The target is a stage 0 sporulation protein A homolog from Tindallia, and the sequence used here may cover only one domain of the protein.

Target sequence: MKILIVNDSRFETLVLETMLKELGLQTNSCDEYNAIEKARSEAPDLILVNLYMKEINGDVLIEKLKKVLPKGIYVLTSSNEKELRTKMKSKNVTTILKTPASKKDLKEMVKKVSTDYLSQ

Starting sequence of the 73-residue minibinder: MTTEERIKKRLKGLTKKQLEQVEQFVEFYEENPSEKLAEVLAELVGDPDPEGISLKEHGEIIKRLVREAMKKK

Here is the predicted structure of the unmutated complex.
Amino acid sequence: MKILIVNDSRFETLVLETMLKELGLQTNSCDEYNAIEKARSEAPDLILVNLYMKEINGDVLIEKLKKVLPKGIYVLTSSNEKELRTKMKSKNVTTILKTPASKKDLKEMVKKVSTDYLSQ
Amino acid sequence: MTTEERIKKRLKGLTKKQLEQVEQFVEFYEENPSEKLAEVLAELVGDPDPEGISLKEHGEIIKRLVREAMKKK
Repeated sequence: MKILIVNDSRFETLVLETMLKELGLQTNSCDEYNAIEKARSEAPDLILVNLYMKEINGDVLIEKLKKVLPKGIYVLTSSNEKELRTKMKSKNVTTILKTPASKKDLKEMVKKVSTDYLSQ
Repeated sequence: MTTEERIKKRLKGLTKKQLEQVEQFVEFYEENPSEKLAEVLAELVGDPDPEGISLKEHGEIIKRLVREAMKKK
């Protein structure tokens, strides 16, 4: 399983990327400006997109990413759990992940999306 | 400057969200210690004292200082 993190915070990216790599997952990252190009070139299986970013919000960016990587599994991330739940109900998100995420939270997210990934 | 003073200085510049992220990262590190995680932790909050503080002691100091810093936010 190949993971792409899309986030405009270097601090948050370093934390998430490092934790996912140490869980044994192939992980790369970029900002929102490079997300479409990176999705095309790397063809990740799982894309973690931060909700609030400077140039484009993650829910909108996911809709654009689905046009170039329609089989990708998309996770929306934020510290704002209420907004994540609201965006999930609006139908453009596969699942959500509240940040900061614990080891348990990351393992549960990976387990959930791996079930969806294997069923494709 | 002592290791504790360097860490306090670094944490003072972090937001509450970033401090919470450090706390989660330290707990992850304590469960799965590795050289890579130690390198990232040093980038986040400052290098460990080369004079022999264990990784466990380093993690405990960081967690205490994070909690202190969060009270000031």

The site comprises the target's helical residues F11, E12, L14, V15, T18, M19, E22 and K103, together with S79, P100, A101 and S102 in loops. The binder faces it mainly with its second and third helices. All structures and effects on binding are computed estimates, presumably reasonable ones, and none is measured. Each design is made from, and compared with, the best one so far, called the baseline.

The first design changes E to I at position 31, in the binder's second helix, where the glutamate forms a salt bridge with target K103. The variant shows a large loss of predicted affinity. I31 only grazes K103 and, being uncharged, cannot pair with it, which probably explains the loss. The starting design remains the baseline.

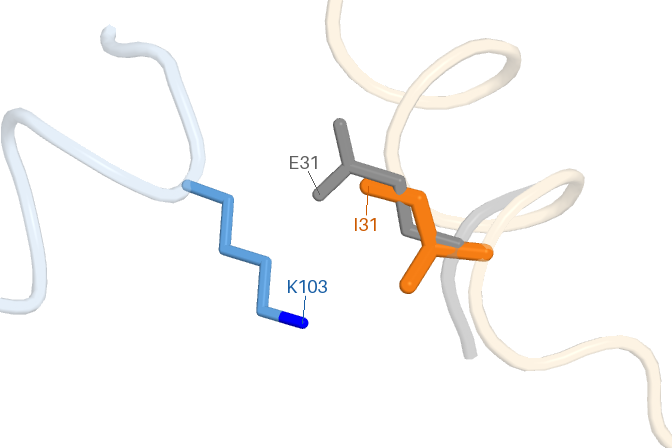
E to I at position 31 beside target K103, with the old side chain in gray, the new one in orange and target residues in blue. Dashes in these pictures mark polar contacts in a single prediction; a bond that most other predictions lack is treated as absent in the text.

The next design changes F to Y at position 28, in the same helix, whose ring lies against target M19, E22, L23 and K103. With this mutation present, the binder's hold is predicted to loosen sharply. No reliable pose emerges, so the new contacts are unknown. Tyrosine adds only a hydroxyl, which suggests that the spot has little spare room or no partner for a polar group.

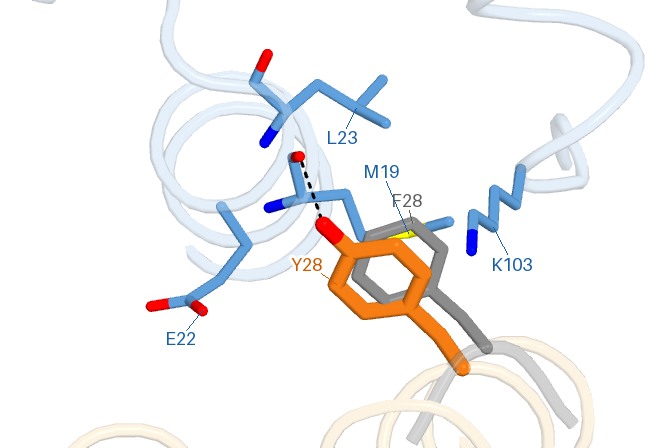
F to Y at position 28, with target M19, E22, L23 and K103.

In the binder's third helix, V40 rests on target L14 and T18. After a change from V to L at position 40, the binder is expected to hold on far more loosely than the baseline does. Its placement is again uncertain. Leucine is just as nonpolar but reaches farther, and it may crowd the target helix.

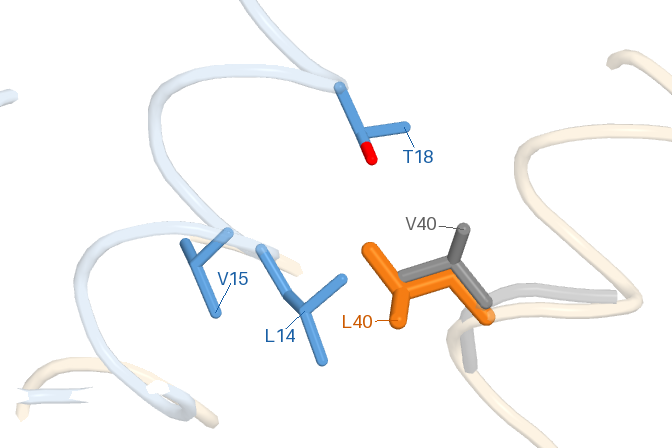
V to L at position 40, with target L14, V15 and T18.

Two mutations in the second helix come together, V to F at position 22 and Q to T at position 24. The valine contacts target F11, and the glutamine lies along target P100 and S102. Their joint effect is to reduce predicted binding greatly. The complex cannot be modelled with confidence. A bulky ring might not fit beside F11, and a shorter threonine might not reach the loop, but the two effects cannot be separated.

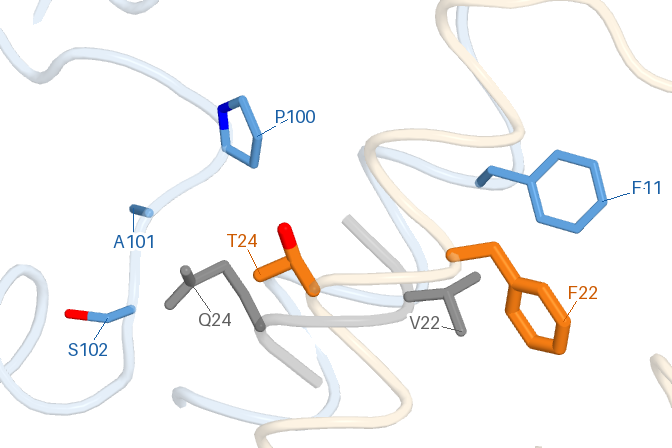
V to F at position 22 and Q to T at position 24, with target F11, P100, A101 and S102.

Binder L44, in the third helix, sits on a hydrophobic patch formed by target F11, L14 and V15. Introduced here, Y in place of L at position 44 gives a severely compromised predicted affinity. Y44 contacts only F11, and the binder's own L14, in the loop before the second helix, loses touch with that residue. The long ring with its polar tip seems unable to settle where leucine does.

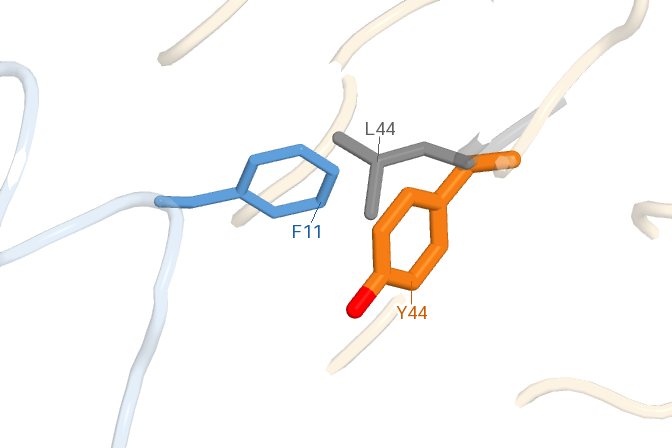
L to Y at position 44 near target F11, with the old binder laid onto the new pose.

Another design replaces the same leucine, L to F at position 44. This variant shows a loss of predicted affinity. F44 still reaches target F11, L14 and V15, and binder K17 gains packing against target E12. However, binder L14 parts from target F11, binder F25 from target V15, and binder E43 from target L14. The ring probably keeps its own contacts at the expense of its neighbors'.

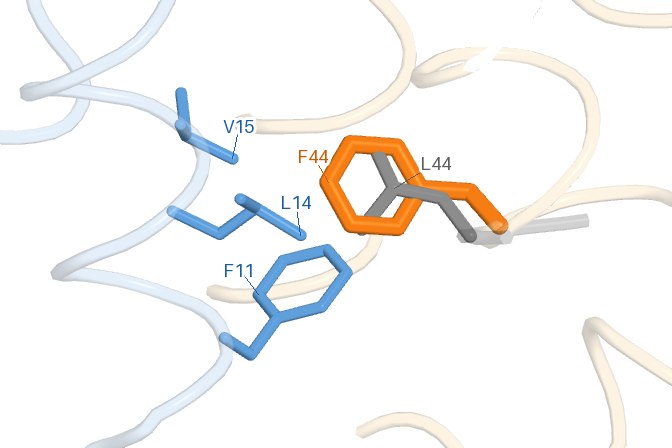
L to F at position 44, with target F11, L14 and V15.

The next design combines F to L at position 25 with L to V at position 44. Binder F25, in the second helix, covers target V15, T18 and M19, beside the patch under L44. With both mutations present, the hold on the target is predicted to loosen. L25 retains only T18, while V44 keeps target F11 and L14, so neither reaches V15. The smaller side chains likely leave the surface underfilled, although their separate shares are unknown. The baseline is still the starting design.

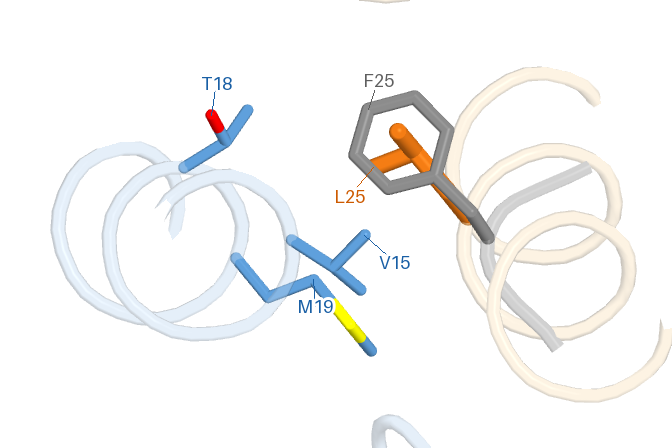
F to L at position 25, with target V15, T18 and M19.

Binder Q21, in the second helix, lies against target F11, E12 and P100. After a change from Q to A at position 21, the binder is predicted to hold on more tightly than the baseline does. A21 touches only P100, so added contact does not account for the gain. Glutamine may be awkward to bury in this space, whereas alanine is compact and favors a helix. This design becomes the baseline.

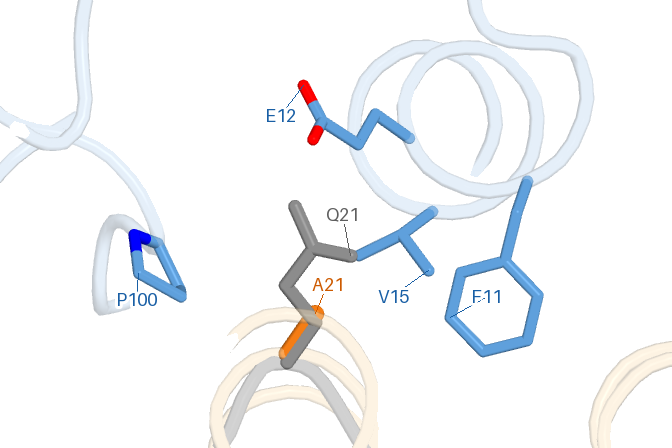
Q to A at position 21, with target F11, E12, V15 and P100.

On that background, R to Q at position 10 is paired with F to M at position 28. Binder R10, in the first helix, makes only glancing contact with target F11, while F28 meets target M19, E22, L23 and K103. Together the mutations cut predicted binding sharply, and no dependable pose results. Flexible methionine may be a poor substitute for a flat ring, but removing the arginine's charge could also contribute.

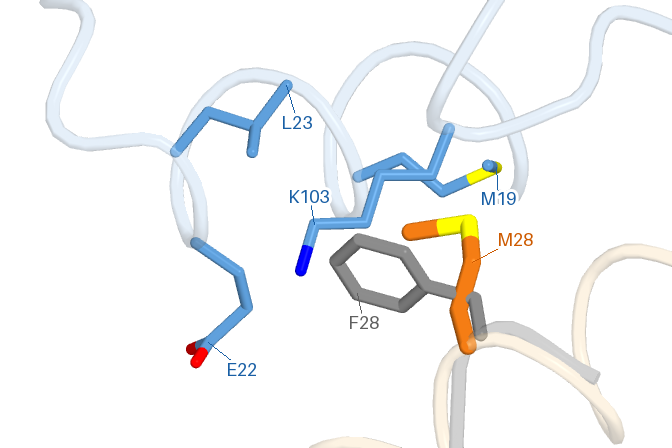
F to M at position 28, with target M19, E22, L23 and K103, the variant laid onto the earlier design's pose.

The mutation L to Y at position 44 is then tested alongside A21, again replacing the leucine that covers target F11, L14 and V15. Introduced into this baseline, it leaves predicted affinity heavily compromised. This time the binder has no well-defined placement. The change at position 21 apparently does nothing to accommodate tyrosine here.

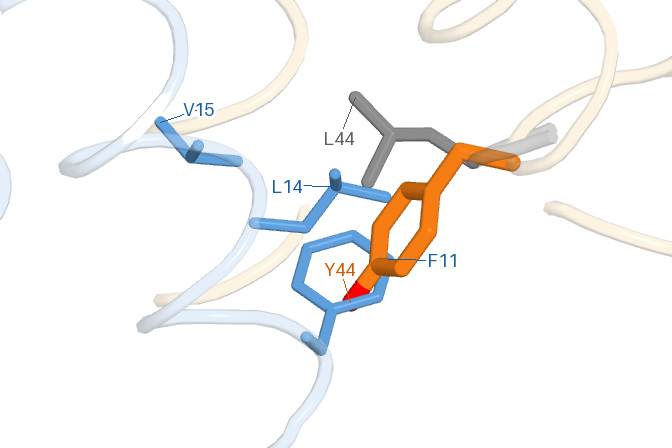
L to Y at position 44, with target F11, L14 and V15, the variant laid onto the earlier design's pose.

A further design changes L to Q at position 44, over the same patch. The variant shows a large loss of predicted affinity, and its pose is unresolved. Glutamine is near leucine in size, but its amide would find no hydrogen-bond partner among these nonpolar side chains. Taken with the aromatic variants, this suggests that both shape and hydrophobicity matter at this position.

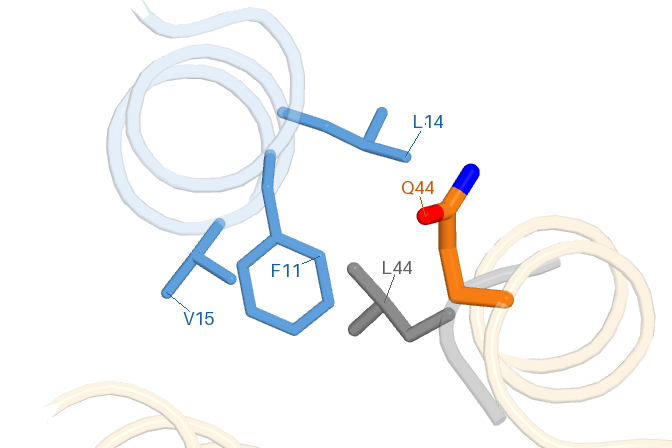
L to Q at position 44, with target F11, L14 and V15, the variant laid onto the earlier design's pose.

The valine resting on target L14 and T18 is next changed, V to I at position 40. With isoleucine present, the binder's hold is expected to loosen. I40 touches the same residues, so the contacts do not explain the decline. Both isoleucine and leucine are one carbon larger than valine, and space may be tight. Isoleucine keeps valine's branching near the backbone, which could be why it costs less than leucine did on the starting design. The A21 design remains the baseline.

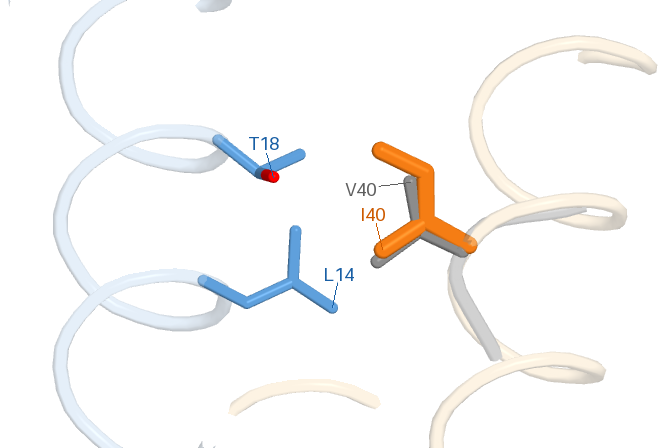
V to I at position 40, with target L14 and T18.

The next design changes A to S at position 21 and V to L at position 22. The alanine contacts target P100 and the valine target F11. After both mutations, the binder is predicted to grip more tightly than the baseline does. S21 forms a hydrogen bond with target E12, while L22 only brushes F11. Serine plausibly adds a polar contact while staying small, and leucine may help stabilize the helix, but neither is tested alone. Both are carried forward in the new baseline.

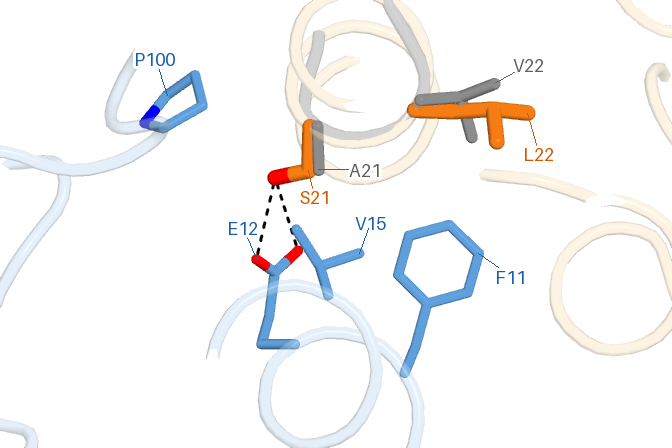
A to S at position 21 and V to L at position 22, with target F11, E12, V15 and P100.

Then L to V at position 14 is combined with F to W at position 28. The binder's loop residue L14 contacts target F11, and F28 now lies against target M19, E22 and K103. The effect is a steep reduction in predicted binding, with no trustworthy pose. Tryptophan may be too large, or valine too short to reach F11. Every design that replaces F28 fares much worse, though only the tyrosine variant isolates that position.

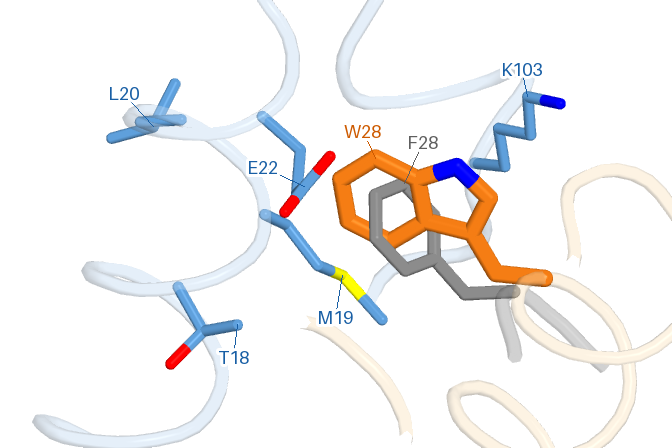
F to W at position 28, with target T18, M19, L20, E22 and K103.

The mutation E to I at position 31 is repeated on this baseline, where the glutamate still pairs with target K103. It gives a compromised predicted affinity, though less drastically than before. I31 again makes only marginal contact with the lysine. A loss on both backgrounds supports the inference that the charge pair contributes.

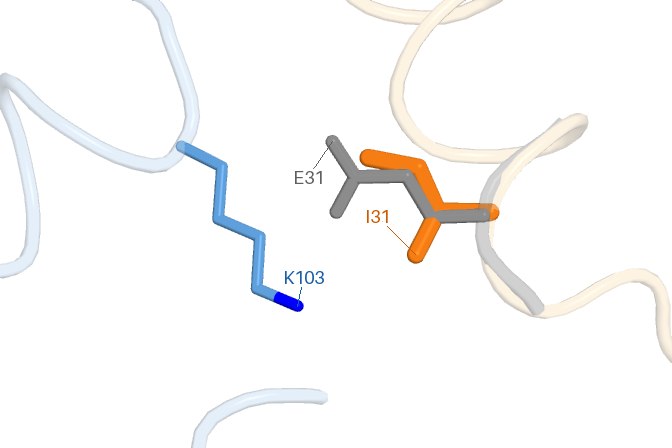
E to I at position 31, with target K103.

The following design changes L to I at position 22, where the leucine just skims target F11. The variant shows a large loss of predicted affinity. I22 makes fuller contact with F11, but the hydrogen bond between binder S21 and target E12 disappears. Isoleucine may shift the local packing enough to misalign the adjacent serine, so closer contact at one position need not benefit the whole interface.

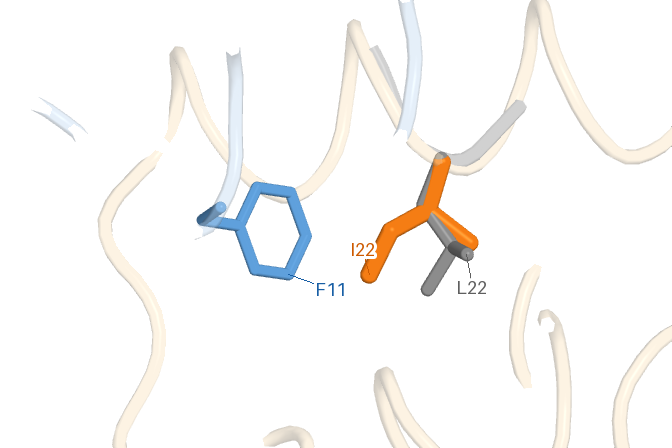
L to I at position 22, with target F11.

In the third helix, binder L37 leans on target E22. Given a change from L to Y at position 37, the hold on the target is predicted to loosen greatly. Y37 keeps that contact, adds a hydrogen bond to E22 and also reaches target T18. These contacts do not explain the outcome, although the larger ring might strain the packing between the binder's helices. The baseline is unchanged.

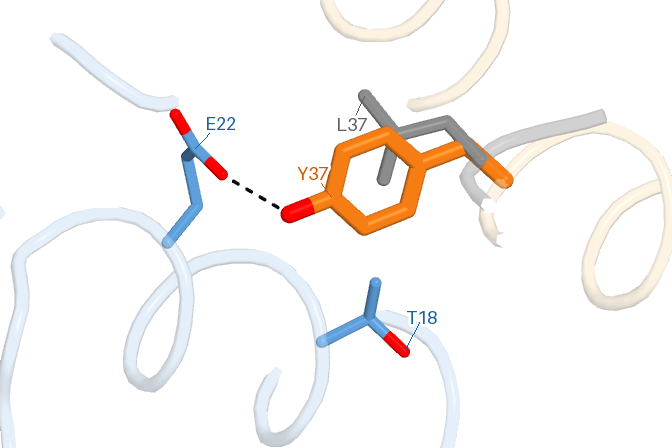
L to Y at position 37, with target T18 and E22.

The best design overall therefore differs from the start by Q to S at position 21, reached by way of alanine, and V to L at position 22. Its predicted binding is far better than that of the starting design, and its interface is modelled with confidence.

Final sequence: MTTEERIKKRLKGLTKKQLESLEQFVEFYEENPSEKLAEVLAELVGDPDPEGISLKEHGEIIKRLVREAMKKK

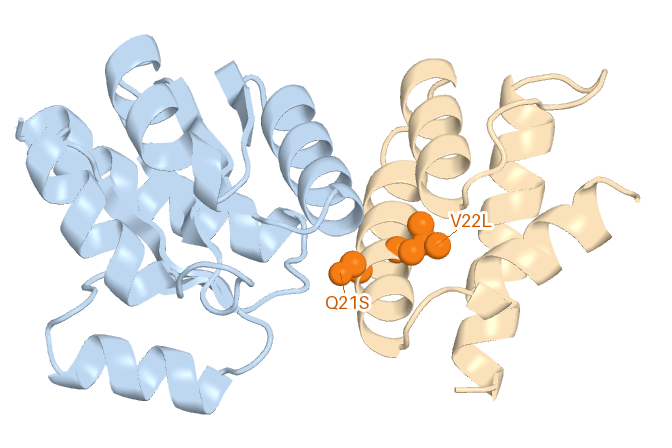
The whole final complex, with the target in pale blue, the binder in pale orange and the side chains that differ from the start as orange spheres.

Against this target, the predictions favor a closely fitted nonpolar center. Binder L44 covers target F11, L14 and V15, binder V40 meets target L14 and T18, and binder F25 and F28 span the target helix from V15 to E22. Leucine is preferred at position 44, valine at 40, phenylalanine at 28 and leucine at 37. Phenylalanine at 25 and the loop leucine at 14 also appear worth keeping, though each is replaced only alongside another mutation.

Around that center, the predictions favor an acidic residue at position 31 opposite target K103 and a small one at position 21, best of all serine bonded to target E12 with leucine beside it at 22. The final model also places binder Q24 along target P100 to S102, hydrogen-bonds binder K17 to target S79 and pairs binder K36 with target E22, although none of these is tested alone. The changes to avoid are larger side chains at positions 28, 37, 40 and 44, a polar one at 44, isoleucine at 22 next to the serine, and loss of the charge at 31.